Mutating a nanobody against a Bacteroidota SRPBCC family protein

The target is an SRPBCC family protein from Bacteroidota: MKMIYKVSQKFTFKCSTEKLWNLITSPECLELFHPFCKENKVLLWDSAENKKDYIIYLNGLKYYREFFRWEEKKYFELFIGKLNGKKSKVKWKIMHSTKKDHTILEIEVFPYRTSKIPKFIIYSLVFAIYIKPMLKKYLKSVLRGINWYLNNKSPVPKSHFGNHSWFE

The starting binder is a nanobody, numbered sequentially along its chain: QVQLVESGGGLVQPGGRLRLSCAASGFITRINMMQWYRQSPGTERELVAAIFLIIDDTDYGDSVKGRFTISRDNAKTTVYLEMNSLKPEDTATYYCSAMKGRIKYWGRGTQVTVSS

The two are predicted to dock like this:
């Protein structure tokens, strides 16, 4: 039996698709809107499917992002994790809103499964009770950070929407 | 390292116009915002105009709104300030600044003098 462990959050922004896309695809943009980002540096930014960077979180944790799918003004997909470690899959997708001058962004995370929890049923419970709520809190803060930057035109203050024990 | 060079300042009569330029060089990739500030002797440096390069927005100080326009060169990280209907009160040293991530860089400034 195959189980898909996914966490998603979406937010409706009062802006054009182009403005939102330009913000979330700009090199090193996580420093602008990601409230848990200490540093975001590009390693490779050549083509639609050959982009790599890293993020250093507030607690020093360093994750590498490897973009493997890119559809201009629609979505991108990436793998994220420690160098030579297990990777989670992430998708950022833009959807058109029924409200005029609004754009929806959804971020979906497919987290890697830790080897510390080998049993399928026990992991499903840990995911539902712990992993999913923690990831939802994280994604909500990132989306609110994007909204902050769009409205205030300045980098989001660190931990502005509350602390997160995984990243600070 | 980003270097900023302002040009286009000078002496102009009240009601006149000037165009300032700010050319960025060095590690200019990922500049997210460029601004014009001004400062007269005995005053604090004040924001005149800003252009937010990633989201393509502009903003202006109240005293210059409607008279000044900030714009950019699409091919280069060069920013302009078109100054119209100049007044003696606009006399100041005008400084360009650029924001890269959270780091702010400053130019040396260019003098604008509005005098009859």
């Amino acid at each position: 039996m195959k189980m898909i462990y996914k966490v998603s959050q979406k937010f409706t922004f009062k802006c054009s698709t182009e403005k939102l896309w330009n913000l979330i695809t700009s090199p090193e943009c996580l420093e602008l809107f990601h409230p848990f980002c200490k540093e975001n540096k590009v390693l490779l930014w050549d083509s639609a499917e050959n982009k790599k960077d890293y993020i250093i979180y507030l607690n020093g944790l360093k994750y590498y992002r490897e973009f493997f799918r890119w559809e201009e003004k629609k979505y991108f997909e990436l793998f994220i994790g420690k160098l030579n470690g297990k990777k989670s899959k992430v998708k950022w997708k833009i959807m058109h809103s029924t409200k005029k001058d609004h754009t929806i962004l959804e971020i979906e995370v497919f987290p890697y499964r830790t080897s510390k929890i080998p049993k399928f049923i026990i992991y499903s419970l840990v995911f539902a009770i712990y992993i999913k709520p923690m990831l939802k809190k994280y994604l909500k803060s990132v989306l609110r950070g994007i909204n902050w930057y769009l409205n205030n035109k300045s980098p989001v203050p660190k931990s502005h929407f509350g602390n997160h024990s995984w990243f600070e | 390292q980003v270097q900023l060079v302002e040009s286009g300042g000078g002496l102009v009569q009240p009601g006149g116009r000037l165009r300032l330029s700010c050319a960025a060089s060095g590690f200019i990739t990922r500049i997210n915002m460029m601004q014009w500030y001004r400062q007269s002797p005995g005053t604090e440096r004040e924001l005149v105009a800003a252009i937010f390069l990633i989201i393509d927005d502009t903003d202006y100080g109240d005293s210059v709104k409607g008279r000044f326009t900030i714009s950019r060169d699409n091919a280069k990280t060069t920013v302009y300030l078109e100054m119209n209907s100049l007044k003696p009160e606009d006399t100041a040293t005008y400084y360009c600044s650029a924001m890269k991530g959270r780091i702010k860089y400053w130019g040396r400034g260019t003098q604008v003098t509005v005098s009859s």

All structures and outcomes described here are computed predictions, and none comes from an experiment.

1. The first variant makes D57->K in CDR2 of the starting nanobody, which is the parent until a variant outranks it. D57 forms salt bridges with target K19 and K153. The mutation is predicted to diminish binding and is dropped. The variant cannot be placed reliably on the target, but a likely explanation is that a positive side chain near these lysines turns attraction into repulsion.

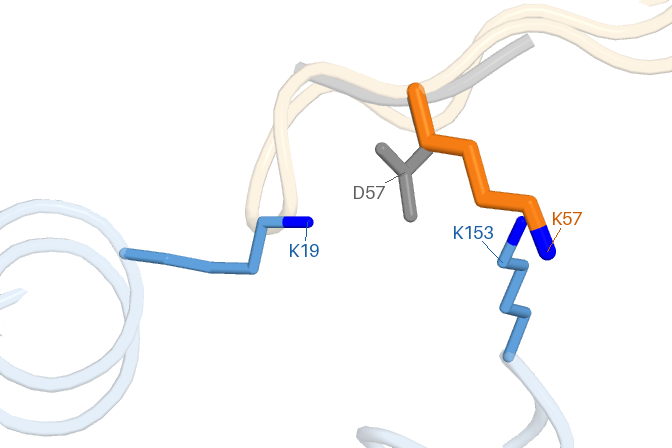
D57->K is laid onto the parent's pose, with the old side chain in gray, the new one in orange and target K19 and K153 in blue. Here and below, any dashes link polar atoms that lie close in one sampled model; only those that persist from model to model count as bonds in the text.

2. In CDR1, N32->V replaces a small polar amide with a branched hydrophobic side chain. The parent's N32 rests against target L32. Predicted affinity decreases, so asparagine stays. Where the valine sits is uncertain. A neighboring leucine might seem to invite a hydrophobic partner, but valine branches close to the backbone and its side chain cannot hydrogen bond, and either feature could be a handicap here.

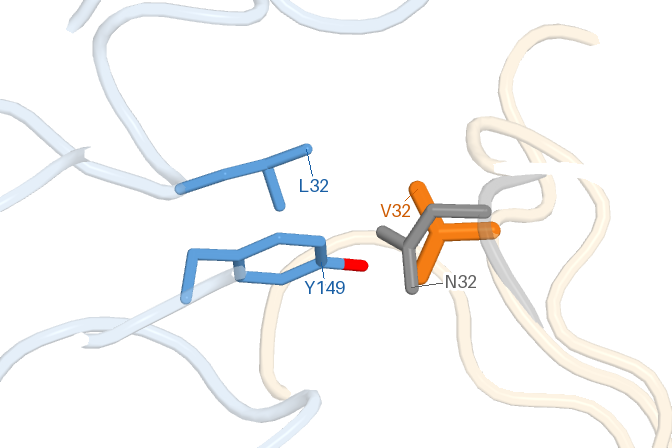
Binder mutation N32->V is shown with target L32 and Y149.

3. The mutation I55->T shortens a CDR2 side chain and gives it a hydroxyl. I55 lies against target K19, Y149 and K153. The modelled interaction gets weaker, and the parent is kept. There is no dependable structure for this variant. Lysines have long hydrocarbon stems that, together with a tyrosine ring, can form a nonpolar surface, and threonine probably covers it less well than isoleucine.

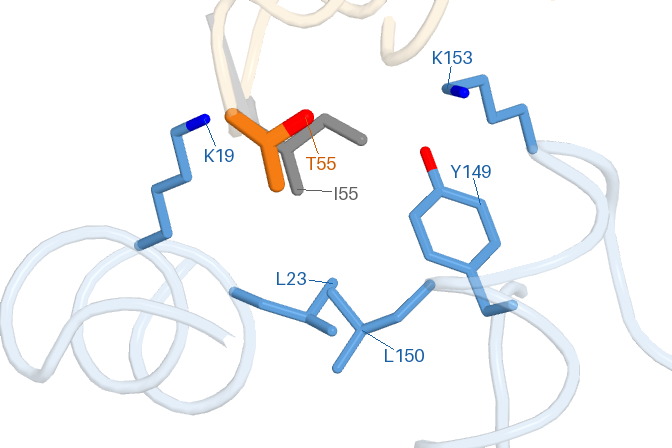
Binder mutation I55->T is shown among target K19, L23, Y149, L150 and K153.

4. Next door, I54->Q puts a flexible amide in place of an isoleucine that touches target L23, in a helix, and S26, in a loop. This variant ranks worse and is set aside. Its contacts cannot be assigned with confidence. Glutamine may lose hydrophobic contact with L23 while also paying to shed the water around its polar tip.

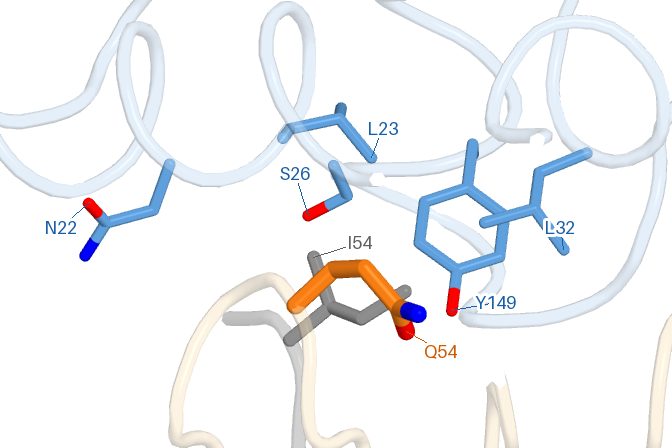
Binder mutation I54->Q appears with target N22, L23, S26, L32 and Y149.

5. With F52->L, a CDR2 position stays hydrophobic but becomes aliphatic. The ring of F52 leans on target K153. Leucine is predicted to diminish binding, so phenylalanine remains. The modelled complex is too uncertain to show why, although a flat ring plausibly offers the lysine a broader surface, and perhaps a cation-pi attraction, that leucine cannot supply.

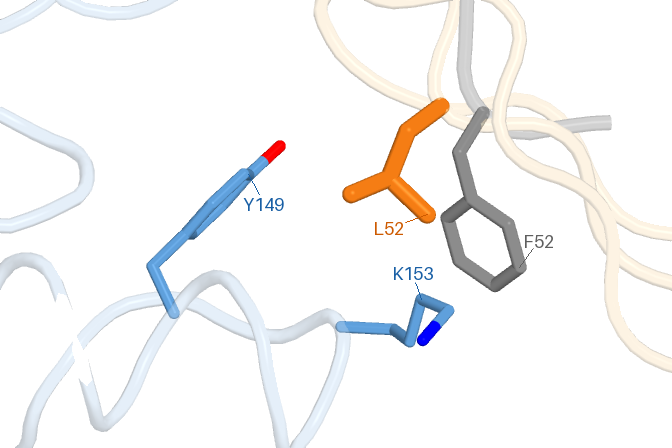
Binder mutation F52->L is drawn beside target Y149 and K153.

6. In CDR3, R102->E reverses a charge. R102 hydrogen bonds to the backbone of target E31 and V156 and lies against P155. Predicted affinity decreases, and the mutation is not kept. No trustworthy pose emerges. Arginine can donate hydrogen bonds to backbone carbonyls whereas glutamate can only accept them, so those links are probably lost.

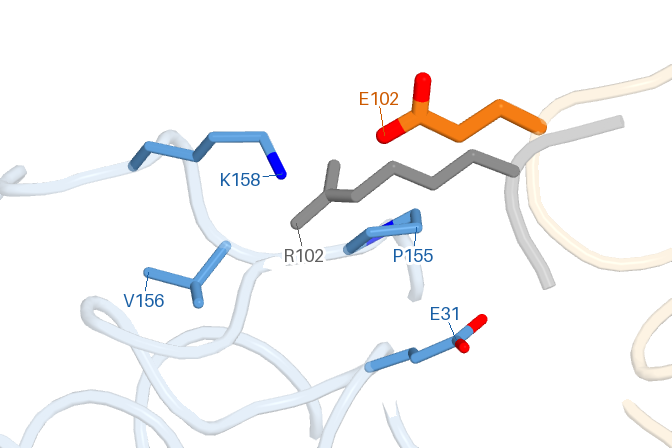
Binder mutation R102->E is shown with target E31, P155, V156 and K158.

7. At the same position, R102->Y substitutes a neutral aromatic residue for the arginine that reaches target P155 and the backbone of E31 and V156. The variant ranks worse, leaving the parent unchanged. Its placement is also unreliable. Tyrosine could in principle stack on proline, but its rigid ring and lone hydroxyl are unlikely to reproduce the flexible reach and hydrogen bonding of arginine.

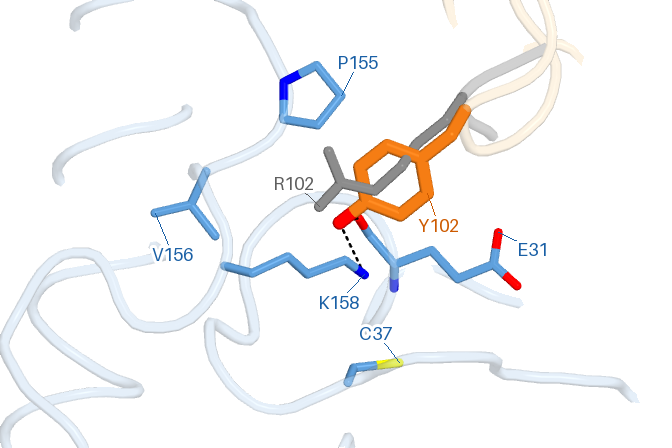
Binder mutation R102->Y is shown with target E31, C37, P155, V156 and K158.

8. The mutation N32->H introduces an imidazole ring into CDR1, where asparagine touches target L32. Predicted affinity increases greatly, and this variant becomes the parent. H32 keeps the L32 contact, extends to target Y149 and P155, and hydrogen bonds to Y149. Binder R102 also comes to rest against target K158. Histidine probably succeeds by combining a flat surface that spans these residues with a polar nitrogen for the tyrosine, neither of which valine offers.

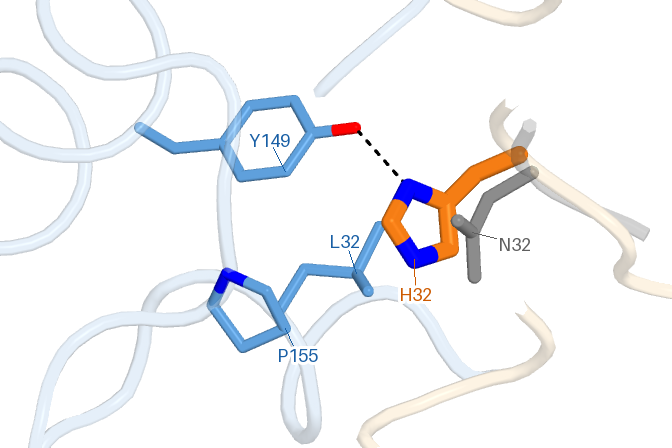
Binder mutation N32->H appears with target L32, Y149 and P155.

9. On the H32 parent, the next variant makes R102->E. Here R102 touches target P155 and K158 and hydrogen bonds to the backbone of V156, with its positive charge close to that of K158. The modelled interaction gets weaker, so arginine is retained. E102 keeps only the P155 contact, while binder R30 loses touch with target P27 and binder M99 with P155. The lost hydrogen bond and packing apparently outweigh any relief from charge repulsion.

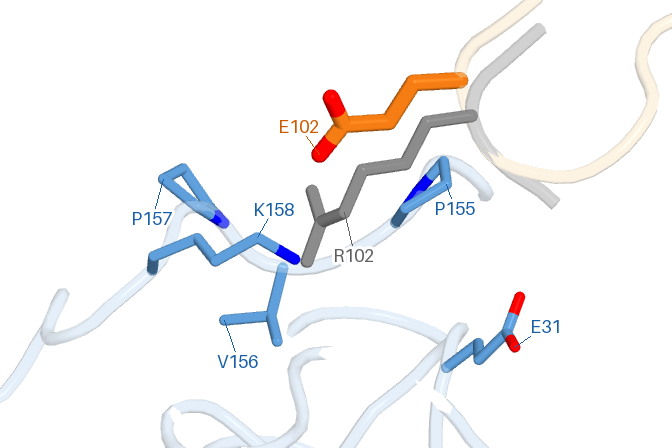
Binder mutation R102->E is drawn with target E31, P155, V156, P157 and K158.

10. In CDR2, I54->T keeps a branched side chain but makes it smaller and more polar. I54 sits against target L23 and S26. The variant ranks far worse and is discarded. T54 still touches S26, hydrogen bonds to target Y149 and forms a backbone-to-backbone hydrogen bond with L23, while binder I55 now meets L23. The charges of binder R102 and target K158 also move apart. These contacts do not readily explain so large a drop, though it may be that new hydrogen bonds cannot replace nonpolar bulk at position 54.

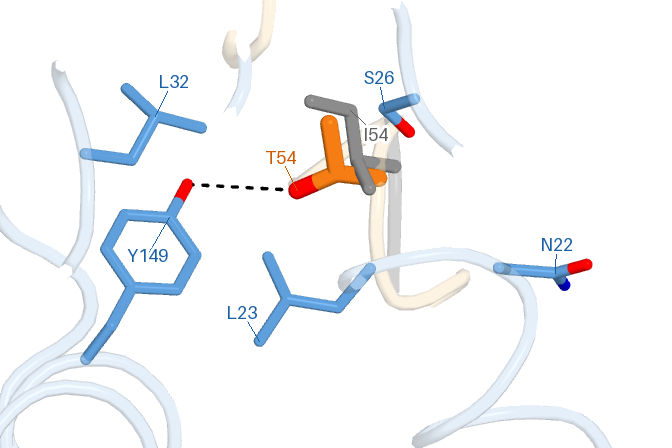
Binder mutation I54->T is shown among target N22, L23, S26, L32 and Y149.

11. The mutation I54->D places a carboxylate where isoleucine meets target L23 and S26. It is predicted to diminish binding sharply, and I54 stays. The variant has no reliable pose, but partly burying a charge beside a leucine is likely to be costly. Glutamine, threonine and aspartate together suggest that this position needs a hydrophobic side chain.

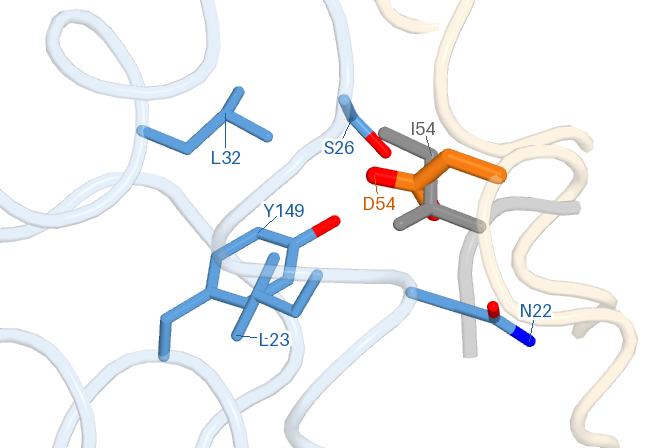
Binder mutation I54->D is shown among target N22, L23, S26, L32 and Y149.

12. In CDR3, G101->N adds a side chain where glycine only grazes target E31, L32 and P155. Predicted affinity decreases, so the parent stands. N101 touches and hydrogen bonds to E31, and binder R102 gains a hydrogen bond to the E31 backbone, but binder M99 loses contact with P155. The added bonds do not account for the result. Possibly the loop needs the small size or backbone freedom of glycine to settle against the proline.

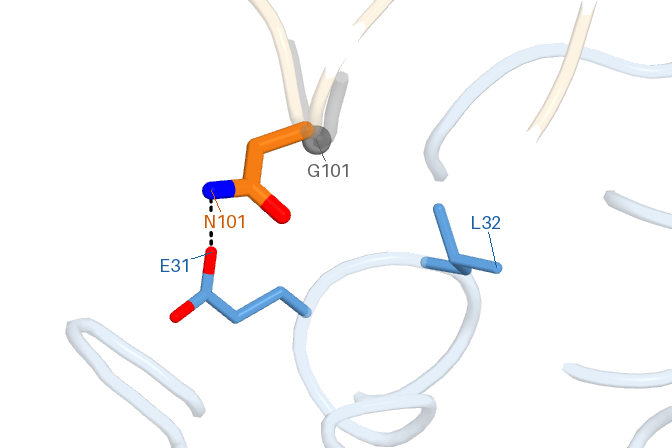
Binder mutation G101->N appears beside target E31 and L32.

13. The mutation F52->Y adds a hydroxyl to the CDR2 ring that rests on target K153. The modelled interaction gets stronger, and the new parent carries both H32 and Y52. Tyrosine preserves the contact with K153, and binder D59 gains a salt bridge to the same lysine. The hydroxyl has no evident hydrogen bond to the target, so its benefit may be indirect, helping to position K153 and D59 while the ring stays in place.

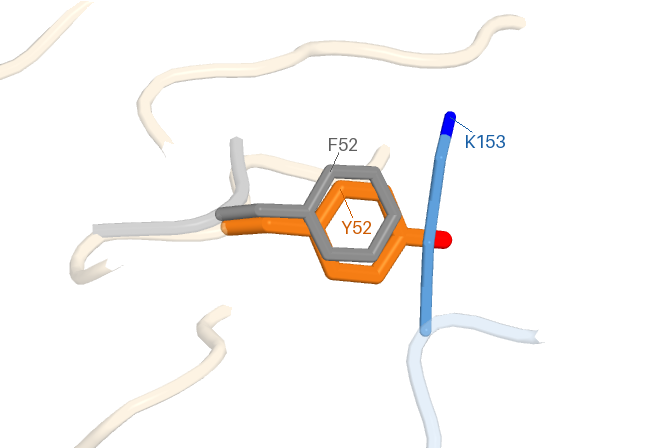
Binder mutation F52->Y is drawn with target K153.

14. In CDR1, R30->G removes the side chain altogether. In the current parent, R30 lies against target P27 and E28. The mutation is predicted to boost binding and joins H32 and Y52 in the parent. G30 makes only glancing contact with those residues, but binder T29 now rests on P27, and binder K100 forms a salt bridge with E28 despite nearing the like charge of target K41. Removing the bulky arginine probably lets the loop adjust and leaves E28 accessible to CDR3.

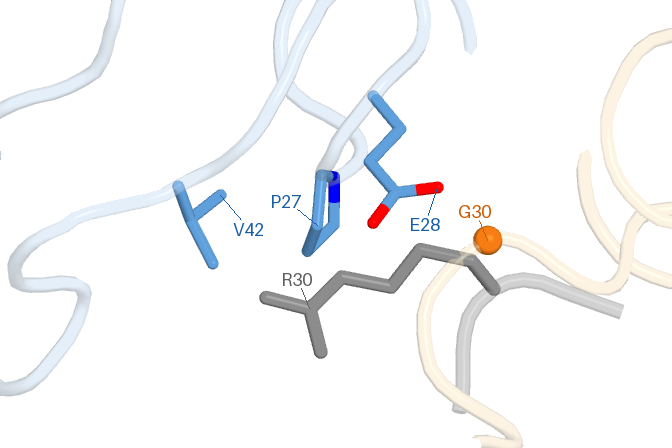
Binder mutation R30->G is shown with target P27, E28 and V42.

15. The mutation Y52->Q exchanges the CDR2 ring that contacts target K153 for an amide. This variant ranks worse, and tyrosine is kept. Q52 instead touches and hydrogen bonds to target Y149, while binder D57 gains a salt bridge with target K19 and packing against K153. However, the binder loses the D59 salt bridge to K153, the I55 contact with Y149 and the M99 contact with P155. Taken with the leucine variant, this suggests that an aromatic ring at position 52 helps organize the surrounding interface.

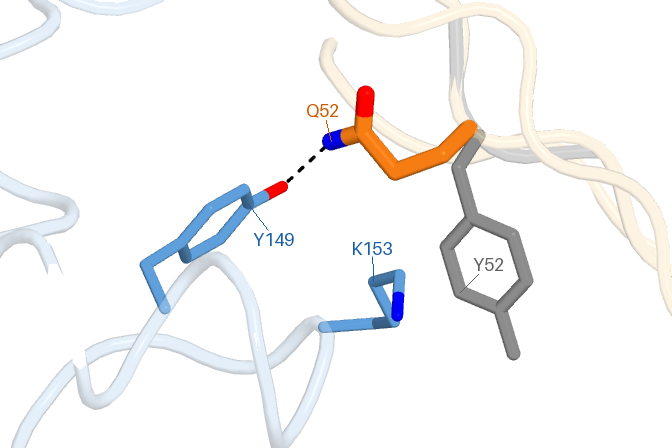
Binder mutation Y52->Q appears with target Y149 and K153.

The best design overall is variant 14, which combines R30->G, N32->H and F52->Y. It ranks far better than the starting nanobody, and its interface is predicted with confidence.

Its sequence is: QVQLVESGGGLVQPGGRLRLSCAASGFITGIHMMQWYRQSPGTERELVAAIYLIIDDTDYGDSVKGRFTISRDNAKTTVYLEMNSLKPEDTATYYCSAMKGRIKYWGRGTQVTVSS

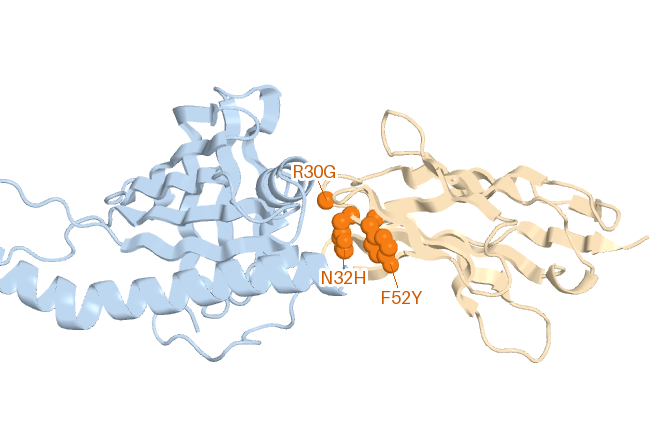
The whole final complex is shown with the target in pale blue, the binder in pale orange and the side chains that differ from the start as orange spheres.

For this target, the predictions favor a CDR1 with histidine at position 32, where a polar ring can touch target L32, Y149 and P155 and hydrogen bond to Y149. They also prefer glycine to arginine at position 30, with binder T29 covering target P27 and binder K100 pairing with target E28.

In CDR2, they favor hydrophobic side chains at positions 54 and 55, with I54 against target N22, L23 and S26, and I55 against target K19, Y149 and K153. Target K153 is best met by an aromatic ring at binder position 52, preferably tyrosine, and by the negative charges of D57 and D59. In CDR3, the favored arrangement keeps M99 against target P155, glycine at 101, and arginine at 102 to hydrogen bond to the backbone of target V156.

The predictions argue against polar replacements for the binder's I54 or I55, loss of the ring at 52, valine at 32, a positive charge at 57, asparagine at 101, and glutamate or tyrosine at 102. Across these variants, they do not favor extra hydrogen bonds that come at the expense of existing nonpolar contacts.